# Editing an antibody Fv against a CopG domain protein

A tryptophan stands out at one edge of a largely helical site on the target, a bacterial ribbon-helix-helix CopG domain-containing protein. The binder is an antibody Fv. All structures and binding effects described here come from modeling and have not been tested experimentally.

Target sequence: MIFLNKESDKKVRIKVRLYEEESEKLKRCASACGLSQSALIRQLCKGKAPKPQPQKEFWELLNALYDVHNSFQKCSKYEPSALEICKEIECLILDLQEAG

Starting binder: VH: EVQLQESGPSLVKPSQTLSLTCSVTGDNISDFIWSWIRKFPGNKLEYMGYIKYSGRTYYHPSLKSRISITRDTSKNQHYLQLSSVTTEDTATYYCANALGRYWGEGTLVTVSA VL: DIVLTQSPATLSVTPGDSVSLSCRASQSIAGGLHWYQQKSHESPRLLIKYANSSLSGIPSRFSGSGSGTDFTLSINSVETEDFGMYFCQQNMRIPRTFGGGTKLEIK

This is the structural model for those sequences.
């Protein structure tokens, strides 16, 4: 955990590579919290769990994710590849809720 | 089709550890994130926490020092331990999946001397 | 902690009546509210998620509305199987909290 704590507003740029799915999750989480991706990462590095913004679109997303999870769960009994997608959606719902 | 059943002692003495088992049938516990909820006398519900696929847990902050949720996939079971109980921990304990669609029948645990 | 206050504590009705159950949050939770039903000797059943979205298999007489701090569960034409406890629950803020419940009972 390397922060330039002594010089306020000084930031160090880092470059990271993410898989496409990781990048999409980061983008969705930042948007749900009303933060830039940089701001979200900085809060997580401080051990903070930022709270989701109380927006209609955020809750509509969670509702849609819940329905998609339910569909993939039913499908996973007949199509095993759906199970991993189902688990990923479940974790996303819970992670978004825990950030609040 | 998915069925959950809580089991464990119905009477626990103060200062002891409350230990409950949730047995799952009709599906693998590895396919869900599992949680525990309790209902106090007077119909007050408290969400206690859950265990994720990675083994990371979420716990109610007031319980964090006393609670442990674990699982054993080979037995298709998950467990609740609550240490240092008092009479205020008397409640009906439920296991459920984290999204709230499947619930056990509940088991009453009384904490008294 | 977000406190959810449900009112009334008890609601006595005749089958066929239409009723509204209230849940008020101590701070805004926007749409992060869920409704559970618990009948005597049964486990809780999730009825409405995210304020206004019914789960599959829930009778159409149940509906949810509201946002922010004030939420309502409506039951059009109460049936005899509807009597029991109703709880609201929020997932917006840690810790997750439940309301104190409304008992729906036969008059």
């Amino acid at each position: 955990m390397i922060f330039l704590n002594k010089e306020s507003d000084k930031k160090v740029r880092i470059k990271v590579r993410l898989y496409e799915e990781e990048s999409e999750k980061l983008k969705r989480c930042a948007s749900a919290c009303g933060l830039s991706q940089s701001a979200l990462i900085r809060q997580l590095c401080k051990g903070k769990a930022p709270k989701p913004q109380p927006q209609k679109e955020f809750w509509e997303l969670l509702n849609a994710l819940y329905d998609v999870h339910n569909s993939f769960q039913k499908c996973s009994k007949y199509e095993p590849s759906a199970l991993e997608i189902c688990k990923e959606i479940e974790c996303l719902i819970l992670d978004l809720q825990e950030a609040g | 089709e998915v069925q959950l059943q809580e089991s464990g002692p119905s009477l626990v003495k103060p200062s002891q550890t409350l230990s409950l088992t949730c047995s799952v049938t009709g599906d693998n516990i590895s396919d869900f994130i599992w949680s525990w909820i309790r209902k106090f006398p007077g119909n007050k519900l408290e969400y206690m926490g859950y265990i994720k696929y990675s083994g990371r847990t979420y716990y109610h902050p007031s319980l964090k020092s006393r609670i442990s949720i674990t699982r054993d996939t080979s037995k298709n079971q998950h467990y609740l331990q609550l240490s240092s109980v008092t009479t205020e921990d008397t409640a009906t304990y439920y296991c459920a999946n984290a999204l709230g669609r499947y619930w056990g029948e509940g088991t009453l645990v009384t904490v008294s001397a | 902690d977000i406190v959810l206050t449900q009112s009334p504590a008890t609601l006595s009705v005749t089958p066929g009546d239409s009723v509204s159950l209230s849940c008020r949050a101590s701070q805004s939770i926007a749409g992060g509210l869920h409704w559970y039903q618990q009948k005597s000797h049964e486990s809780p059943r999730l009825l409405i998620k995210y304020a206004n979205s019914s789960l599959s298999g829930i009778p159409s007489r149940f509906s949810g509305s509201g946002s922010g701090t004030d939420f309502t569960l409506s039951i059009n034409s109460v049936e005899t199987e509807d009597f029991g406890m109703y709880f609201c629950q929020q997932n917006m803020r840690i810790p997750r909290t439940f309301g104190g419940g409304t008992k729906l009972e036969i008059k």

Binder residues are marked HC (heavy chain) or LC (light chain) and numbered sequentially along each chain, not by an antibody convention. Unmarked residues belong to the target.

## Round 1

The edits are HC Asp31Asn + HC Phe32His + LC Ala30Asp + LC Met92Lys. The original HC residues, in CDR-H1, rest against Leu83 and Gln73, respectively. Both LC residues touch Trp59, and the methionine also meets Pro54.

Predicted binding is stronger, and this variant becomes the current lead. HC His32 hydrogen-bonds to Gln73 and LC Asp30 to Trp59, while the other two still touch Leu83 and Trp59. Giving these polar groups partners plausibly helps, though no edit is tested alone.

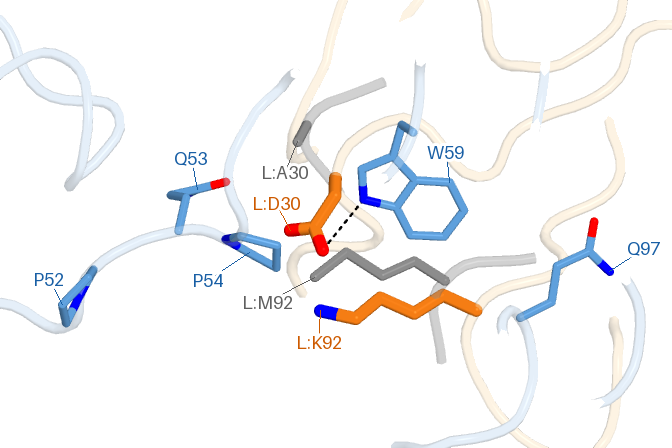
LC Met92Lys and LC Ala30Asp near Pro54 and Trp59, with old side chains gray, new ones orange and target residues blue. Dashes in these pictures mark polar contacts in a single prediction; the text counts only contacts that most of the models share.

## Round 2

LC Tyr50Arg + LC Ser53Tyr alters CDR-L2. The tyrosine lies against Trp59, Leu62, Asn63 and Tyr66 and hydrogen-bonds to Gln97; the serine bonds to Asn63.

The calculation strongly disfavors the pair, and no reliable pose emerges. Arginine may be a poor substitute for a ring among these largely nonpolar neighbors.

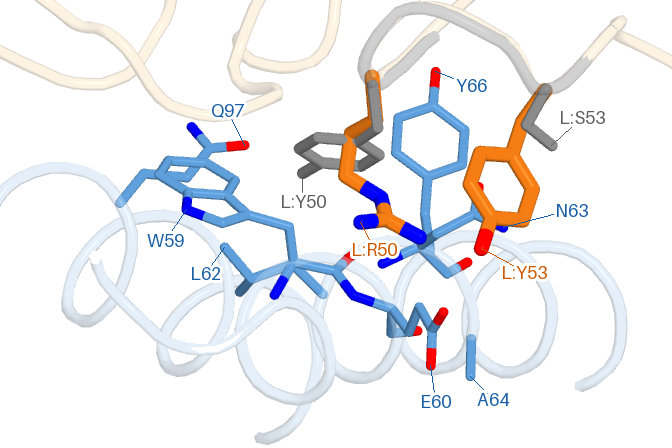
LC Tyr50Arg + LC Ser53Tyr overlaid on the earlier pose, near Trp59, Asn63 and Tyr66.

## Round 3

HC Lys52Tyr + LC Ile29Phe replaces a CDR-H2 lysine paired with Asp95 and an isoleucine that grazes Trp59.

This variant is a poorer predicted binder. HC Tyr52 meets Cys91 and Leu94 and hydrogen-bonds to Asp95, while LC Phe29 finds no stable partner. Losing a positive charge beside Asp95 may outweigh the added packing.

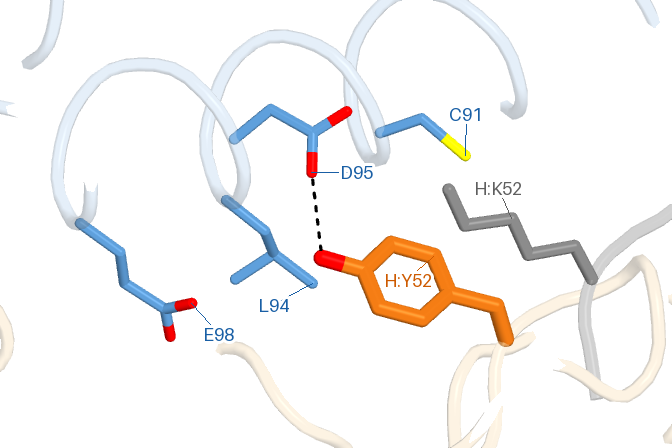
HC Lys52Tyr beside Cys91, Leu94, Asp95 and Glu98.

## Round 4

In HC Tyr53Glu + LC Lys49Thr, the outgoing tyrosine covers Lys87 and Cys91 and bonds to Glu90. The lysine, a framework residue, bonds to Asn63, touches Tyr66 and forms a salt bridge with Asp67.

Predicted binding is much weaker. HC Glu53 has no lasting contact, and LC Thr49 bonds to Gln73 instead. Two well-connected side chains are lost, and Glu90 may repel the new carboxylate.

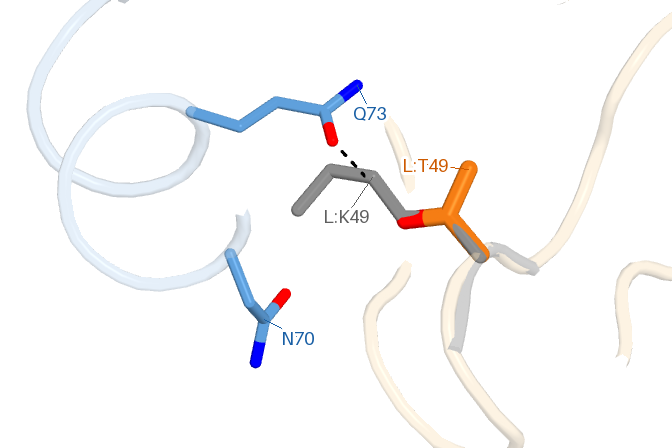
LC Lys49Thr near Asn70 and Gln73, with the old binder overlaid on the new pose.

## Round 5

HC His32Arg + LC Asp30Asn changes the residues that hydrogen-bond to Gln73 and Trp59.

The pair is expected to hurt. Both replacements touch the same partners but lose the bonds. Asparagine is a weaker acceptor than aspartate, which may matter beside the tryptophan's ring NH.

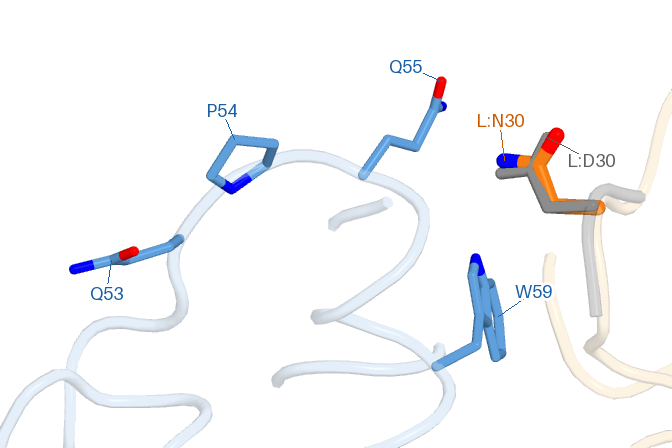
LC Asp30Asn beside Gln55 and Trp59.

## Round 6

Next comes HC Arg101Ser + LC Gly31Ser + LC Tyr50His + LC Arg93Tyr. The CDR-H3 arginine lies on Tyr66 and bonds to His69 and Asn70. LC Tyr50 spans Trp59 to Gln97, while LC Gly31 and LC Arg93 only brush Trp59 and Gly100, respectively.

The set is predicted to be harmful. HC Ser101 and LC Tyr93 make no persistent contact, and LC Ser31 meets Trp59. LC His50 bonds to Asn63 but loses Gln97. Shorter reach at HC 101 and LC 50 is a likely cost.

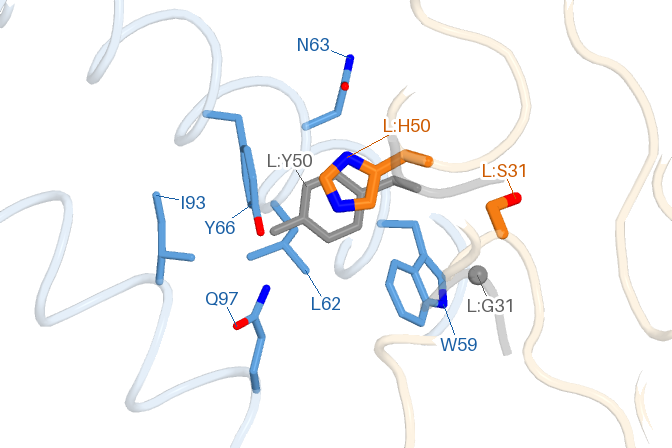
LC Tyr50His and LC Gly31Ser near Trp59, Asn63 and Gln97.

## Round 7

HC Ile33Tyr + HC Arg101Gly + LC Asn91Ala + LC Lys92Val again removes the arginine from Tyr66, His69 and Asn70. The isoleucine sits on Glu90 and Leu94, the asparagine skims Gln97, and the lysine touches Trp59.

The result is a poorer predicted binder. HC Tyr33 packs against Cys91 and Leu94, LC Val92 keeps Trp59, and HC Gly101 and LC Ala91 hardly reach the target. The missing arginine may contribute, as may a lost bond between HC Tyr53 and Glu90.

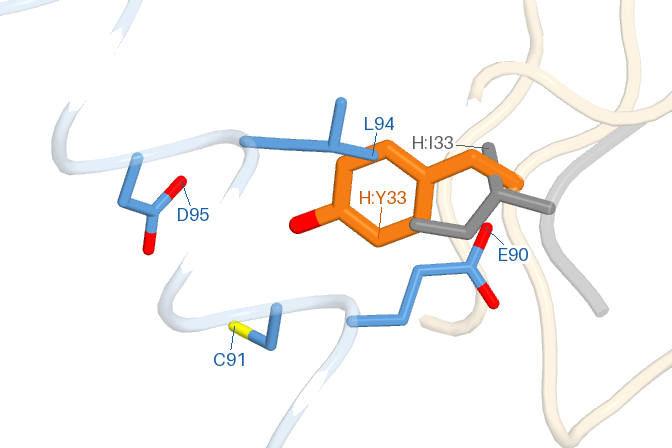
HC Ile33Tyr near Glu90, Cys91 and Leu94, with the old binder overlaid on the new pose.

## Round 8

HC Asn31Met + LC Lys49Asn exchanges a residue resting on Leu83 and the lysine that engages Asn63, Tyr66 and Asp67.

Predicted binding falls sharply. The methionine adds contacts with Gln73 and Cys86, but LC Asn49 retains only Tyr66. Extra packing apparently cannot offset the lost polar links.

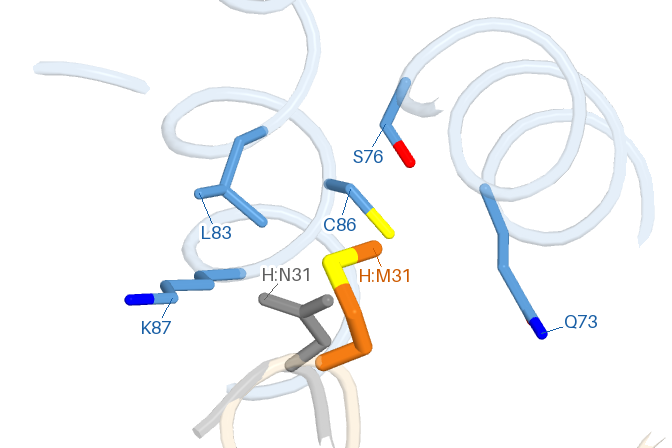
HC Asn31Met among Gln73, Leu83 and Cys86.

## Round 9

This round combines HC Leu99His + LC Ser28Val + LC Gly31Val + LC Tyr50Arg. The CDR-H3 leucine nestles among Tyr66, His69, Glu90 and Ile93, with its backbone bonded to Tyr66. LC Tyr50 also meets Tyr66, the glycine grazes Trp59, and the serine has no regular partner.

The combination is expected to hurt badly, and the model finds no dependable placement. Making both of these Tyr66 neighbors more polar probably disrupts the central packing.

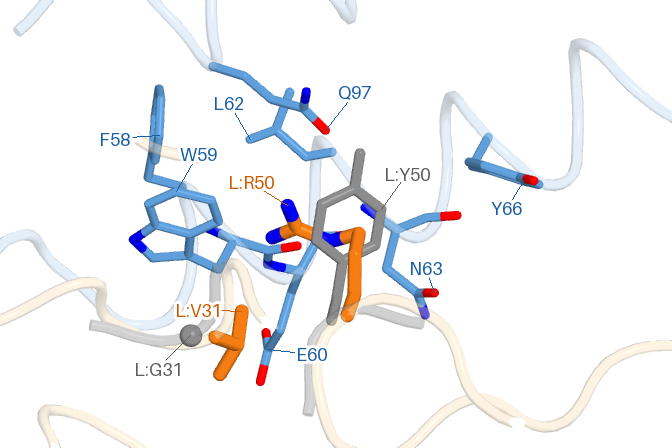
LC Tyr50Arg and LC Gly31Val overlaid on the earlier pose, near Trp59, Leu62 and Tyr66.

## Round 10

HC Leu99Gly + LC Asn91Lys removes the leucine from between Tyr66 and Ile93 and lengthens a CDR-L3 residue that skims Gln97.

This is a far poorer predicted binder, with an uncertain pose. Glycine would leave the leucine's space empty, although the lysine may also interfere.

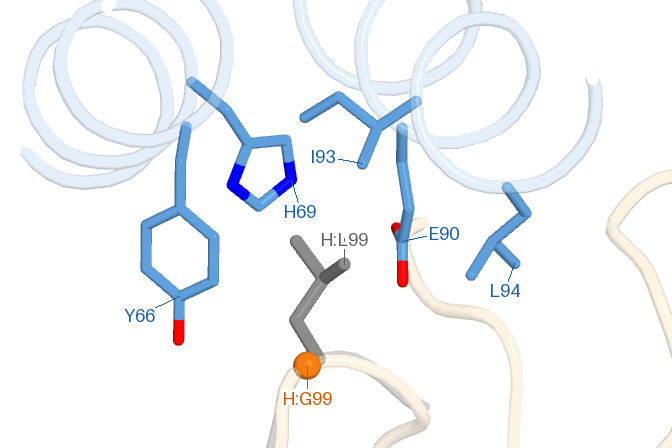
HC Leu99Gly overlaid on the earlier pose, near Tyr66, His69 and Ile93.

## Round 11

HC Tyr53Asp + LC Tyr50Phe alters the tyrosines that hydrogen-bond to Glu90 and Gln97, respectively.

The calculation disfavors the change. HC Asp53 forms a salt bridge with Lys87 but gives up Glu90 and Cys91. LC Phe50 keeps most of the ring's packing but loses Gln97. Either tyrosine's hydroxyl may matter.

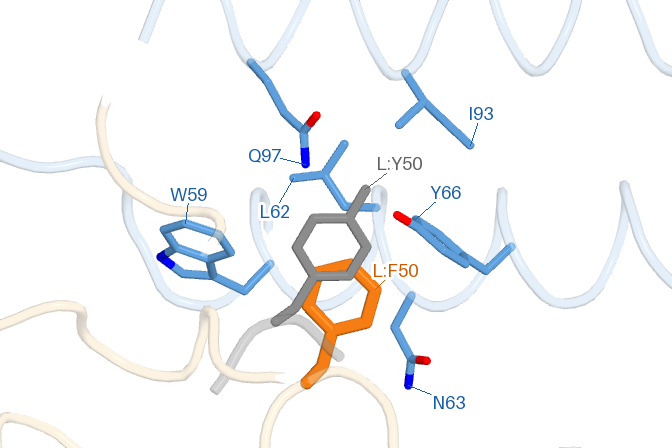
LC Tyr50Phe among Trp59, Leu62, Tyr66 and Gln97.

## Round 12

HC Leu99Arg + LC Lys49Asp changes the leucine between Tyr66 and Ile93 and the lysine paired with Asp67.

Predicted binding is far weaker, and no convincing pose is found. Burying an arginine and setting an aspartate opposite Asp67 are both plausible penalties.

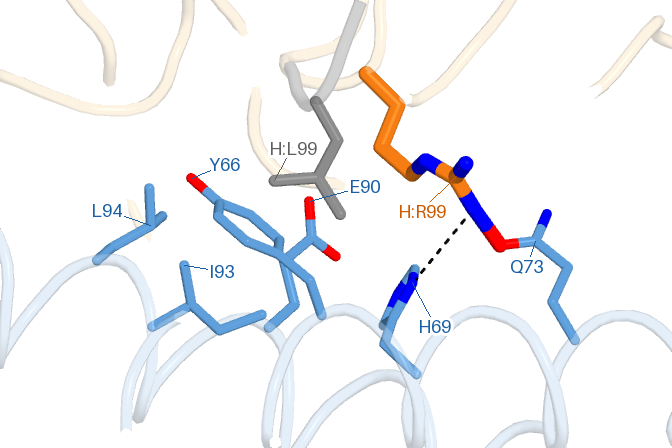
HC Leu99Arg near Tyr66, Glu90 and Ile93.

## Round 13

The edits are HC Arg101Ile + LC Ser28Thr + LC Ile29Val + LC Lys92Glu. The arginine engages Tyr66, His69 and Asn70. The lysine touches Trp59, the isoleucine brushes it, and the serine has no steady partner.

Together they are predicted to be harmful. HC Ile101 keeps only Tyr66, and the edited LC positions contact much what they did before. Lost hydrogen bonds, including that of LC Asp30 to Trp59, may be responsible.

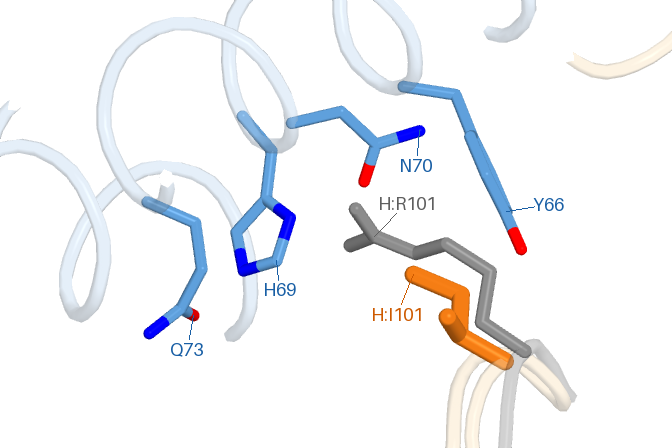
HC Arg101Ile near Tyr66, His69 and Asn70.

## Round 14

HC Asn31His + LC Lys92Ile replaces residues lying against Leu83 and Trp59, respectively.

Predicted binding weakens. Both contacts persist and LC Ile92 adds Gln97, so the edited residues offer no clear explanation. Nearby, LC Asp30 loses its bond to Trp59 and LC Ile94 leaves Glu98.

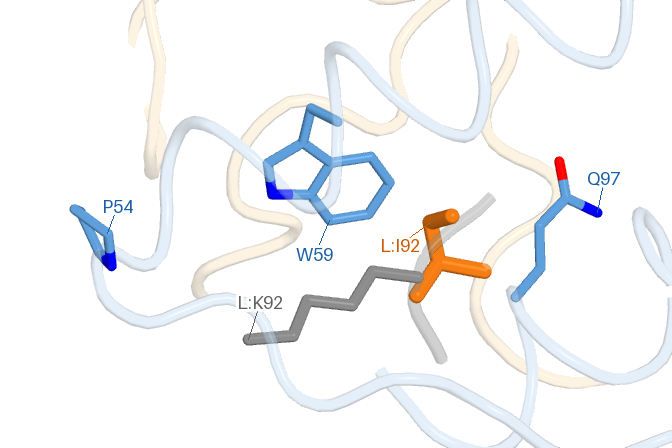
LC Lys92Ile near Pro54, Trp59 and Gln97.

## Round 15

HC Lys52Arg + LC Asn91Val changes the lysine paired with Asp95 and the asparagine at the edge of Gln97.

The variant is a better predicted binder and becomes the current lead. HC Arg52 bridges both Asp95 and Glu98 and lies against Leu94, while LC Val91 settles onto Gln97. Arginine's broad charged group appears to suit the paired acids, though the valine may share the credit.

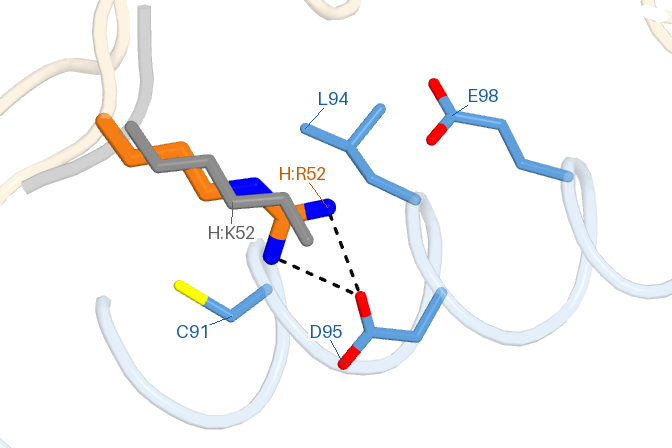
HC Lys52Arg beside Leu94, Asp95 and Glu98.

## Round 16

In LC Asp30Glu + LC Ser53Gly, the outgoing aspartate now bonds to both Gln55 and Trp59, and the serine bonds to Asn63.

The calculation favors the pair, which is carried into the current lead. LC Glu30 keeps both bonds, while LC Gly53 hardly reaches Asn63. LC Lys49 gains packing on Asn63, and LC Leu55 on Tyr66. Removing the serine side chain may let this region sit closer.

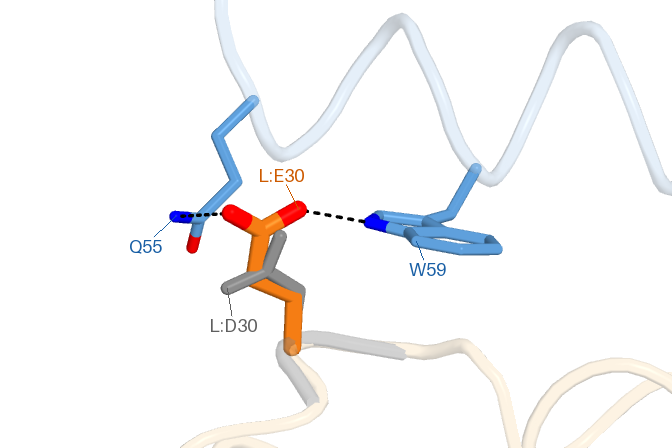
LC Asp30Glu beside Gln55 and Trp59.

## Round 17

LC Gly31Lys + LC Lys49Arg enlarges the glycine beside Trp59 and the lysine engaging Asn63, Tyr66 and Asp67.

The edits are predicted to be very harmful. LC Arg49 preserves the polar links and LC Lys31 touches Trp59, so these contacts do not explain the drop. Added bulk may shift the binder, since HC His32 loses Gln73 and LC Leu55 loses Tyr66.

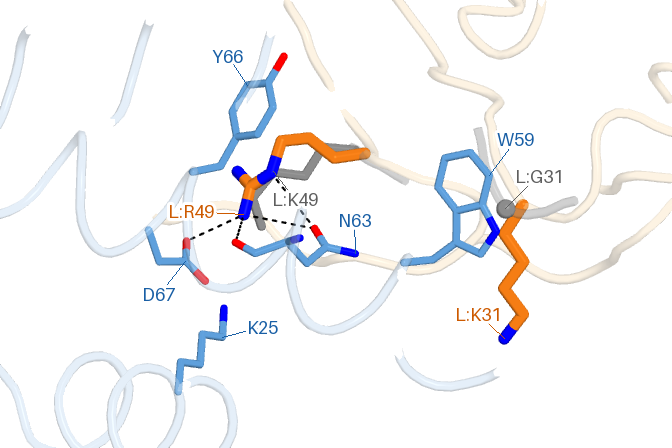
LC Lys49Arg and LC Gly31Lys near Trp59, Asn63 and Asp67.

## Round 18

HC Ile33Lys + LC Tyr50Phe replaces the isoleucine on Glu90 and Leu94 and the tyrosine bonded to Gln97.

Predicted binding is much weaker. HC Lys33 adds Cys91 but forms no salt bridge, and HC Tyr50 and HC Arg52 lose Leu94. LC Phe50 packs widely without the Gln97 bond. An unpaired charge beside Leu94 may compound that loss.

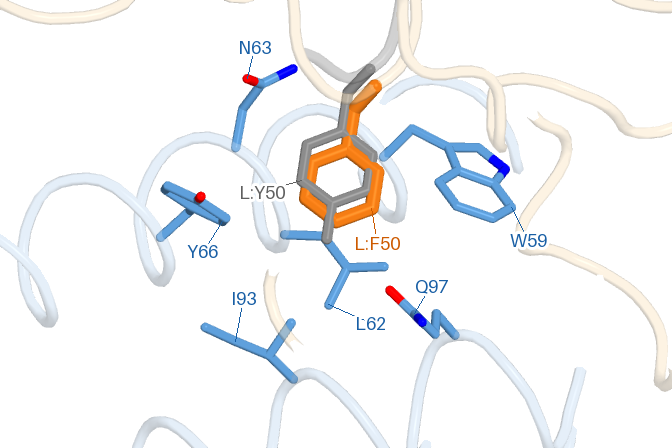
LC Tyr50Phe near Trp59, Tyr66, Ile93 and Gln97.

## What the target wants

The best design comes from round 16 and is a far better predicted binder than the start, with a confidently modeled interface. It carries HC Asp31Asn + HC Phe32His + HC Lys52Arg + LC Ala30Glu + LC Ser53Gly + LC Asn91Val + LC Met92Lys.

Final binder: VH: EVQLQESGPSLVKPSQTLSLTCSVTGDNISNHIWSWIRKFPGNKLEYMGYIRYSGRTYYHPSLKSRISITRDTSKNQHYLQLSSVTTEDTATYYCANALGRYWGEGTLVTVSA VL: DIVLTQSPATLSVTPGDSVSLSCRASQSIEGGLHWYQQKSHESPRLLIKYANGSLSGIPSRFSGSGSGTDFTLSINSVETEDFGMYFCQQVKRIPRTFGGGTKLEIK

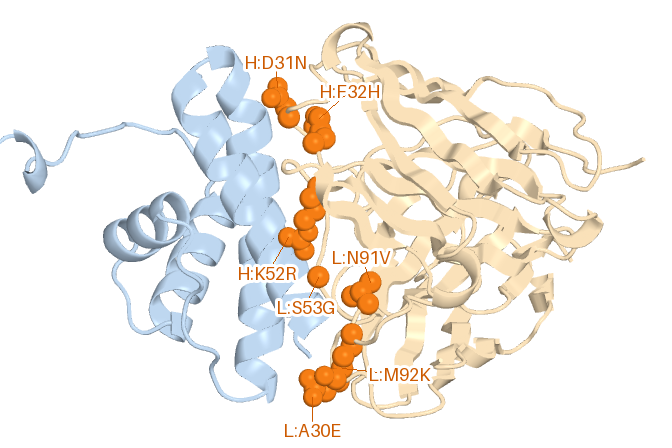
The final complex, with the target pale blue, the binder pale orange and side chains that differ from the start as orange spheres.

Because every round combines edits, preferences at single positions are inferences. The predictions favor a core of leucine at HC 99 and tyrosine at LC 50 around Tyr66, with arginine retained at HC 101. Isoleucine at HC 33 and tyrosine at HC 53 cover the helix bearing Glu90 and Leu94.

Around this core, they favor matched polar groups: lysine at LC 49 for Asp67, arginine at HC 52 for Asp95 and Glu98, histidine at HC 32 for Gln73, and a carboxylate at LC 30 for Gln55 and Trp59. They argue against new charges in the core, shortening its side chains, removing the LC Tyr50 hydroxyl, replacing LC Lys49 and enlarging LC Gly31.